# Fitting a minibinder to a basic, glycine-rich surface

How does a binder grip a surface where arginines and a lysine crowd around leucines, a phenylalanine and a run of glycines? Charges need partners, nonpolar groups need cover, and glycine offers only backbone. This is the problem posed by a site on the urease operon 23 kDa accessory protein.

Target sequence: MQSGRVIMIVGNGDVPEGAAATIDAADLVIRFNDCRSVGKGGSRTDIIAVCNTGRPALSMLGGGRWKTSAAVRQARELWSVRSGARFAAMRAALAGTHPDLDDFCDDYTAGFESFARATARKHRVIAAETHDRLERDLARFAPSPYVAPSSGLVVIADIVSSFAAAGDDVVLAGFGHIGWQWHPFAAERRYVDALAAQGRLRRLHPFASSDLPQGA

Starting minibinder, 71 residues: MSLKTLKELLQDVAEAMEDVDELIMELKEEIKKSGGEEAEELKKIVEKLKKIMKKLNKILDKLIAEIRKKQ

Predicted starting complex, target first:
């Protein structure tokens, strides 16, 4: 059997110094939202995973800044990370517990579908089954109370469980597991570390940036 | 149309969209300070600007599609 692909998942956190060439040499590069790691984390962008609910989605679809970025112009596929039905079902409970999140569940999936279609790209929504499996698995890592897993974790779970083929090399860069208080980042870090211990993925290391084949 | 020209148009449209968005934000703040008839007139202007923004956004999408074909 032929060797699998190198699938690089690049979060919006800090990337190892010198990582750009290693990231751009991957067979598939997935970035998130406004792709803040472009530059230090390379420029190649095949897929952009977007937070398709709430104000971030509205900002991306309504302004030219996101659409004109090099990463968004380059990507051949968009992934909407959030299940509209799941997030719509959360609305009543969030109104009681987090009234300041009044637009969190507003669903803009159709906007990303329309943008992808208009620019001749594929668009898919990450399956609800991925969310169900992830929240069950995450529960084993003692998450603090949270509203939702981060978009980064949902994509990692989807790739490891279904998108990646046998033999694919799944590599993470730019995941510091810090940010919004209502994502369970401490548990997310433990979840990812467990996958790495199982050999299901690996983190790109500063001294290991030369360990990945260039252009292979 | 050349790739250089398409990229220049893309930039021009994006800048126009930023200017329209900024104006919408300014008008929304003025609506908060206003009342009655003045606020309603400002709301009508905001709705017209939103329609213009929609048209610019469609043009932006077409320019992006053309640039992608040439790259």

All structures and binding outcomes here are computational estimates, with no measurements behind them.

Initially, binder helix 1 lies along target Gly63, Arg65 and Thr68, while helix 2 runs past target Lys67 toward Phe115, Thr119 and Arg121. Each design is made from, and compared with, the best design so far.

## Design 1: K7D+L10Y+I64M

What follows from reversing a charge and exchanging two nonpolar side chains?

Prediction: Computed binding goes far down, and the edits are dropped. Originally, binder Lys7 grazes target Arg73, Leu10 rests against target Thr68, and Ile64 meets target Lys67, Phe115 and Thr119. The variant cannot be placed reliably, so its contacts offer no explanation.

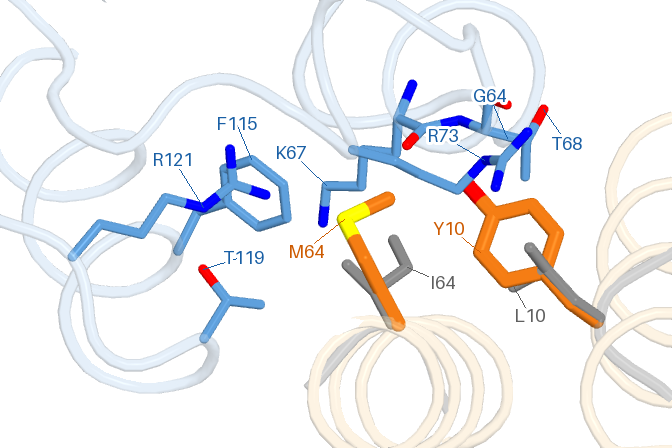
I64M and L10Y overlaid on the earlier pose near target Thr68 and Phe115, with old side chains gray, new ones orange and target residues blue. Only one of the repeated predictions is pictured each time, with dashes for its possible hydrogen bonds; the text counts only contacts that most of the models share.

## Design 2: N57S+I64L+R68Y

How does helix 2 fare with serine, leucine and tyrosine?

Prediction: It is predicted to bind much more weakly, with no dependable placement. In the starting design, which stays, Asn57 hydrogen-bonds to target Lys67 and the Leu61 backbone. Binder Arg68 bonds to the target backbone at Arg73, Ala75 and Thr119, a network tyrosine probably cannot reproduce.

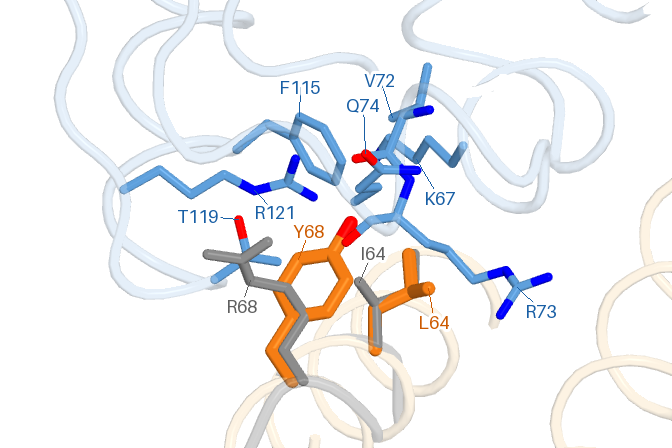
R68Y and I64L overlaid on the earlier pose near target Arg73, Phe115 and Thr119.

## Design 3: A14L+E18F

What if helix 1 becomes more hydrophobic?

Prediction: Computed binding is about unchanged, and the edits are not kept. The binder adopts a different pose. Position 14 leaves the edge of target Thr68 for Leu61 and Tyr108, while position 18 trades a salt bridge with target Arg65 for contact with Leu58, Ser59, Gly62 and Gly63. New packing may offset the lost charge pair.

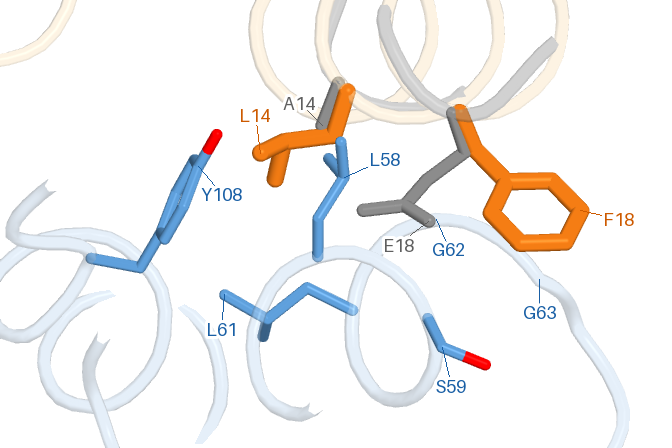
E18F and A14L near target Leu58, Leu61 and Tyr108, with the old binder overlaid on the new pose.

## Design 4: M17F+N57E

What do a ring on helix 1 and an acid on helix 2 do?

Prediction: The predicted effect is negative, so neither stays. The pose shifts, taking position 17 from target Gly63 to Leu58 and Gly62. Binder Glu57 touches target Leu61 but lacks asparagine's hydrogen bonds. Binder Asp21 gains a salt bridge to target Arg55, while Glu18 loses its bridge to target Arg65. The losses apparently outweigh the gains.

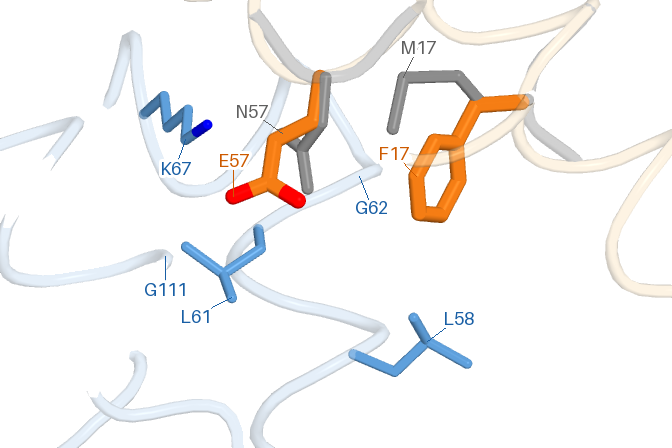
N57E and M17F near target Leu58, Leu61 and Lys67, with the old binder overlaid on the new pose.

## Design 5: M53Y+N57T

What about tyrosine and threonine a turn apart on helix 2?

Prediction: The pair is predicted to be very harmful and is discarded. Binder Met53 only brushes target Gly62, so a rigid ring might crowd that backbone, and threonine might miss the partners of binder Asn57. Without a trustworthy pose, both ideas remain guesses.

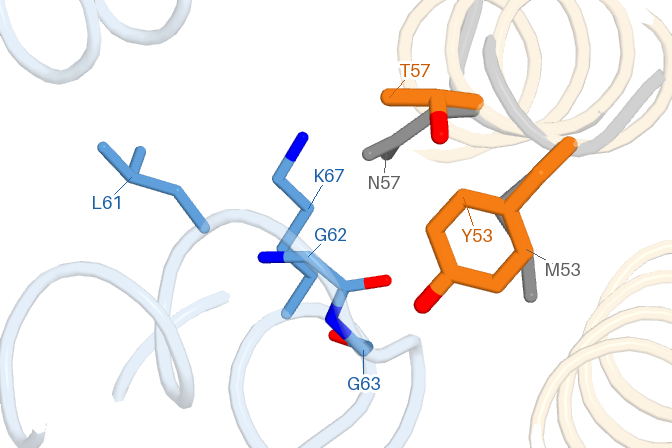
M53Y and N57T overlaid on the earlier pose near target Leu61, Gly62 and Lys67.

## Design 6: D61N+R68F

What happens when helix 2 gives up two opposite charges?

Prediction: Computed binding drops sharply, leaving no settled pose, and the starting design stays. Its Asp61 forms a salt bridge with target Lys67 and lies against Phe115 and Ala118. Asparagine removes that charge, and phenylalanine cannot make the side-chain hydrogen bonds of binder Arg68. Either loss could matter.

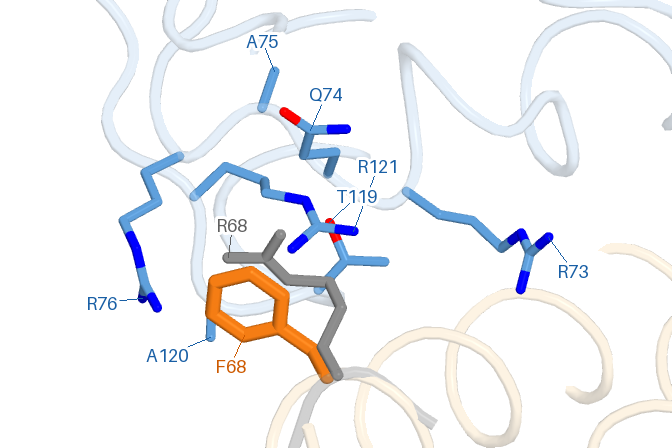
R68F beside target Arg73, Ala75, Thr119 and Arg121.

## Design 7: I64V+A65L+R68V

Do branched nonpolar residues suit the end of helix 2?

Prediction: The predicted effect is strongly negative, and the edits are set aside. Valine shortens binder Ile64 and removes Arg68's donor groups, while leucine adds bulk where Ala65 skims target Ala118 and Thr119. No reliable structure separates these effects.

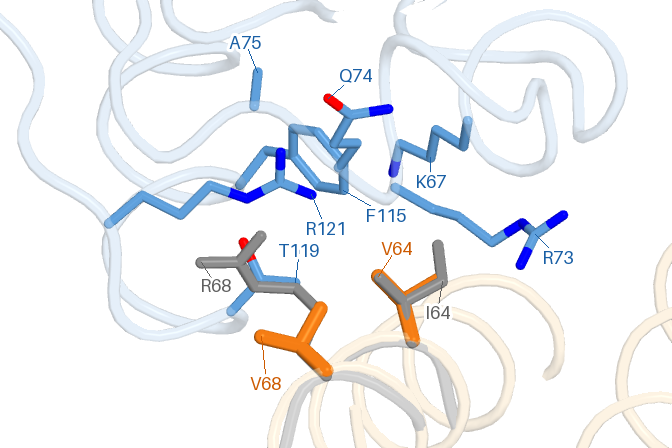
R68V and I64V overlaid on the earlier pose near target Lys67, Thr119 and Arg121.

## Design 8: N57S+R68K

How much do two conservative edits matter?

Prediction: This design is predicted to bind far more weakly and is not kept. Its placement is uncertain. Lysine preserves the charge at binder position 68, still potentially repelled by target Arg121, but lacks arginine's broad array of hydrogen-bond donors. The shorter Ser57 could also contribute.

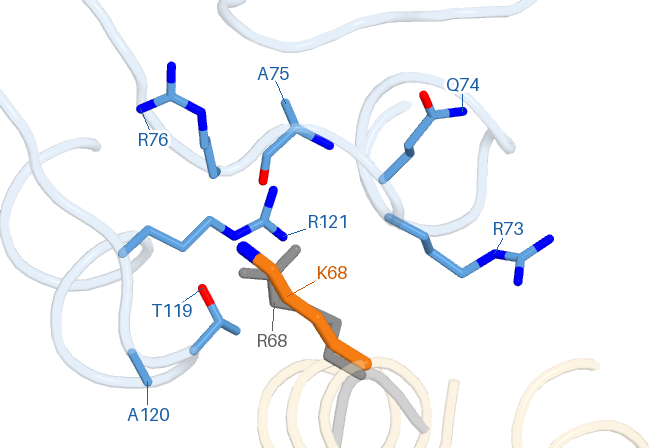
R68K overlaid on the earlier pose near target Arg73, Thr119 and Arg121.

## Design 9: N57L+D61N+I64K

What if polarity is rearranged along helix 2?

Prediction: Computed binding falls steeply, and the starting design remains. All three original residues contact target Lys67. Removing a hydrogen-bonding group and a negative charge, then adding a lysine, plausibly makes its surroundings hostile, though no credible pose emerges to show this.

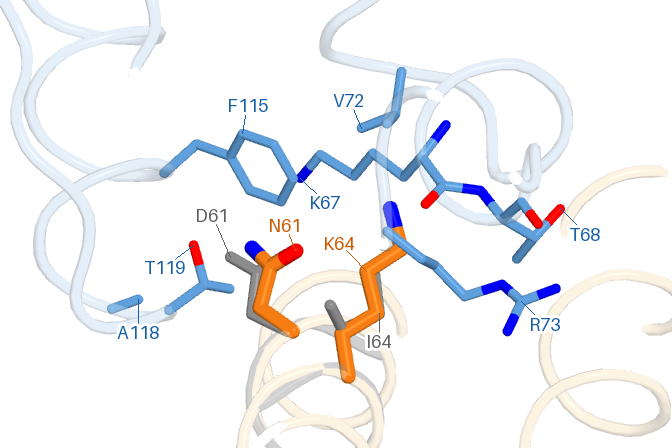
I64K and D61N overlaid on the earlier pose near target Lys67 and Phe115.

## Design 10: L3V+M25Q+R68V

How do two helix 1 edits combine with valine at position 68?

Prediction: They are predicted to be very harmful and are dropped. The variant finds no convincing position. Binder Leu3 and Met25 have no lasting target contact beforehand, so suspicion falls on losing Arg68's hydrogen bonds, although that edit is not isolated.

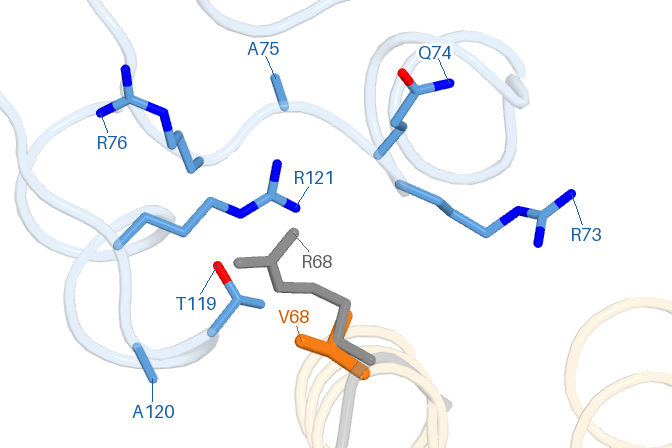
R68V overlaid on the earlier pose near target Arg73, Ala75 and Thr119.

## Design 11: L10E+M53L

What comes of an acid on helix 1 and a leucine on helix 2?

Prediction: Computed binding goes up, making this the best design so far. Binder Glu10 keeps leucine's contact with target Thr68 and adds a salt bridge to Arg73. Binder Leu53, like methionine, just grazes target Gly62. Elsewhere, binder Ala14 and Ala65 settle against target Gly64 and Thr119, respectively. The new charge pair is the likelier cause, but the edits arrive together.

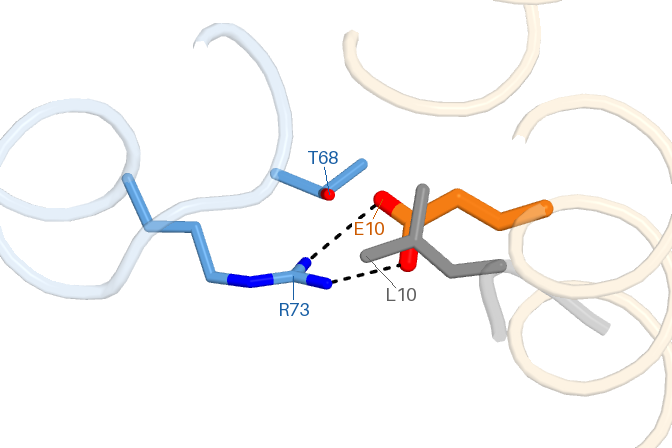
L10E beside target Thr68 and Arg73.

## Design 12: M17G+K54M+D61N

What if helix 1 loses a side chain and helix 2 loses two charges?

Prediction: The design is predicted to bind much more tightly, and all three edits carry forward. Where binder Lys54 had no stable contact, Met54 lies against target Leu58 and Tyr108, a natural nonpolar match. Binder Asn61 replaces the salt bridge to target Lys67 with a hydrogen bond and still touches Phe115.

Binder Gly17 gives up methionine's packing against target Gly63 and Gly64, perhaps letting the helix approach more closely. Consistent with that, binder Glu18 gains a backbone-to-backbone hydrogen bond with target Gly63, and binder Asp21 engages target Arg55 and Ser59. Some contact with target Leu61 and Thr119 is lost, and no single edit can claim the gain.

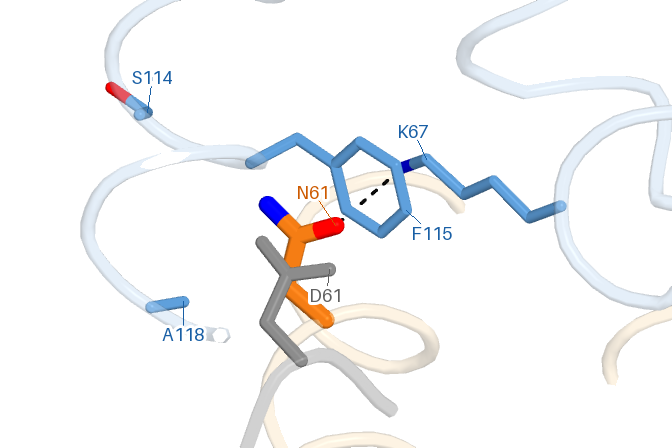
D61N beside target Lys67, Phe115 and Ala118.

## Design 13: N57S+R68Q

How does serine at position 57 fare alongside glutamine at 68?

Prediction: The predicted effect is positive, and both edits join the best design so far. Binder Ser57 keeps the hydrogen bonds to target Lys67 and restores bonding to the Leu61 backbone. Binder Gln68 bonds to the backbone of target Thr119 instead of Arg73, and hydrogen-bonds to Arg121 where like charges previously met.

Glutamine may relieve repulsion while preserving polar contact. N57S also appears in designs 2 and 8, so their poor predictions may reflect its companions or the earlier background.

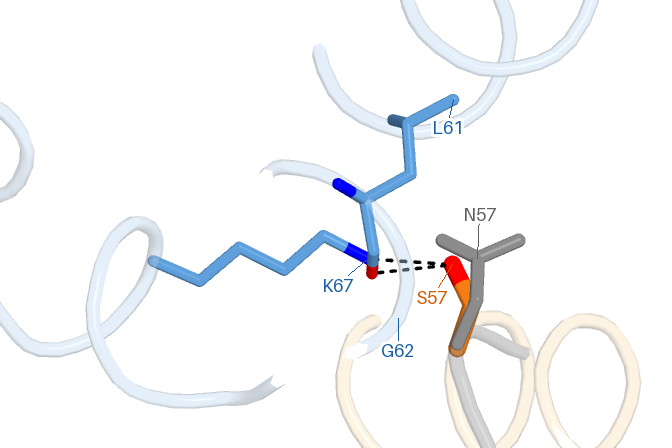
N57S beside target Leu61, Gly62 and Lys67.

## Design 14: G17M+E18D

What if methionine returns beside a shorter acid?

Prediction: Computed binding goes down, and neither edit is kept. Binder Met17 presses against target Gly62 and Gly64, where glycine made little contact. Asp18 bonds to the target backbone at Gly64 and Arg65, but lacks Glu18's salt bridge to Arg65 and backbone bond to Gly63. Binder Lys28 also loses its bridge to target Asp102. Added bulk and shorter reach may both contribute.

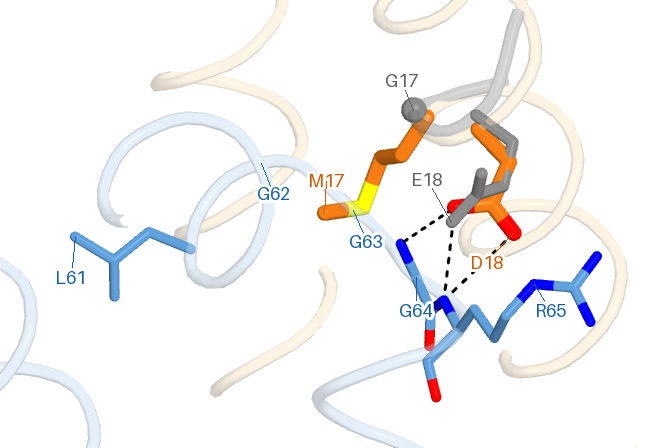
E18D and G17M beside target Gly62, Gly63, Gly64 and Arg65.

## Design 15: A14Y+L53S

What results from enlarging one side chain and shrinking another?

Prediction: The pair is predicted to be highly harmful and is discarded. Binder Ala14 sits against target Gly64, possibly leaving little room for tyrosine, while serine would give up Leu53's nonpolar contact with target Leu58 and Gly62. The new pose is too uncertain to confirm either reading.

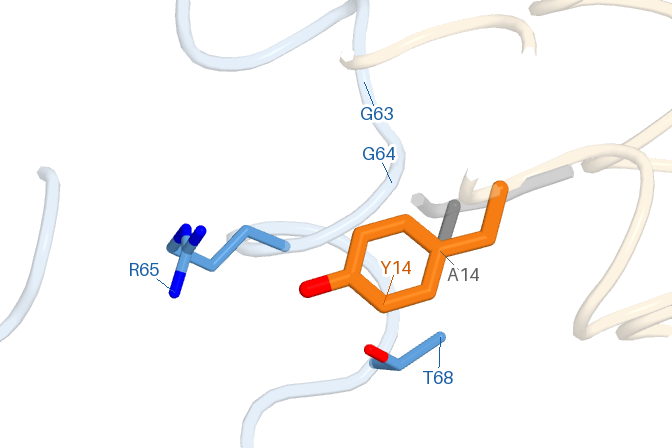
A14Y beside target Gly64, Arg65 and Thr68.

## Design 16: A14Q+G17K+M54E

How does the interface respond to three long polar side chains?

Prediction: This design is predicted to bind far more weakly and is not kept. Replacing small residues, binder Gln14 and Lys17 gain hydrogen bonds to the target backbone at Gly64 and Gly62, respectively. However, Glu54 loses methionine's contacts with target Leu58, Leu61 and Tyr108. Hydrogen bonds also vanish between binder Glu18 and target Gly63, and between binder Asp21 and target Arg55 and Ser59. The new bonds apparently cannot repay these losses.

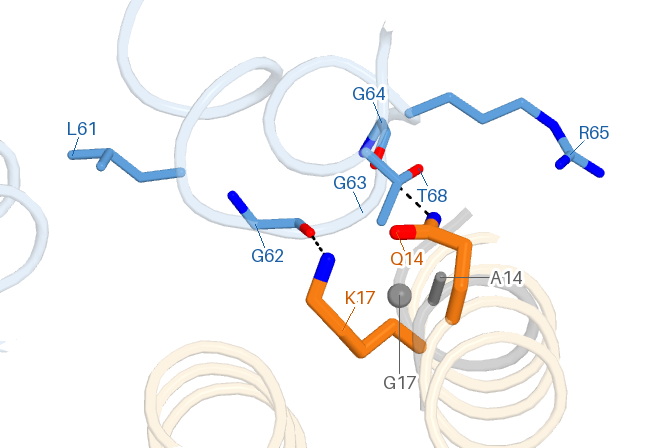
A14Q and G17K beside target Gly62, Gly64 and Arg65.

## What does this target want from a binder?

The overall best is design 13, carrying L10E+M17G+M53L+K54M+N57S+D61N+R68Q. It is predicted to bind far more tightly than the start, with a confidently modelled interface.

Final sequence: MSLKTLKELEQDVAEAGEDVDELIMELKEEIKKSGGEEAEELKKIVEKLKKILMKLSKILNKLIAEIQKKQ

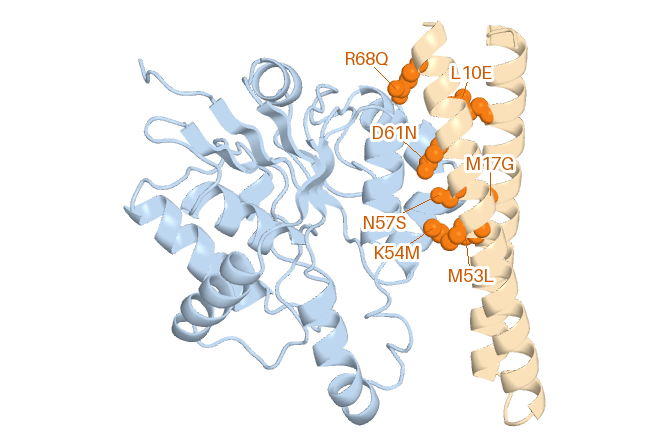
The final complex, with the target pale blue, the binder pale orange and side chains that differ from the start as orange spheres.

On binder helix 1, the predictions favor complementary charges: Glu10, Glu18 and Asp21 face target Arg73, Arg65 and Arg55, respectively, and Lys28 faces target Asp102 and Asp103. In this pose, small residues at binder positions 14 and 17 appear to suit the target's glycine run.

On helix 2, they favor nonpolar Leu53 and Met54 at the patch formed by target Leu58, Leu61 and Tyr108. Binder Ser57 and Asn61 supply neutral hydrogen-bond partners for target Lys67, while binder Leu60 and Ile64 give it nonpolar cover. Binder Gln68 offers an uncharged amide to target Thr119 and Arg121.

The predictions argue against nonpolar or aromatic residues at binder position 68, a lysine at 64, polar replacements at 53 and 54, and added bulk against the glycines, which breaks even only in a different pose. Because every design combines edits, these preferences are best read as belonging to the interface together.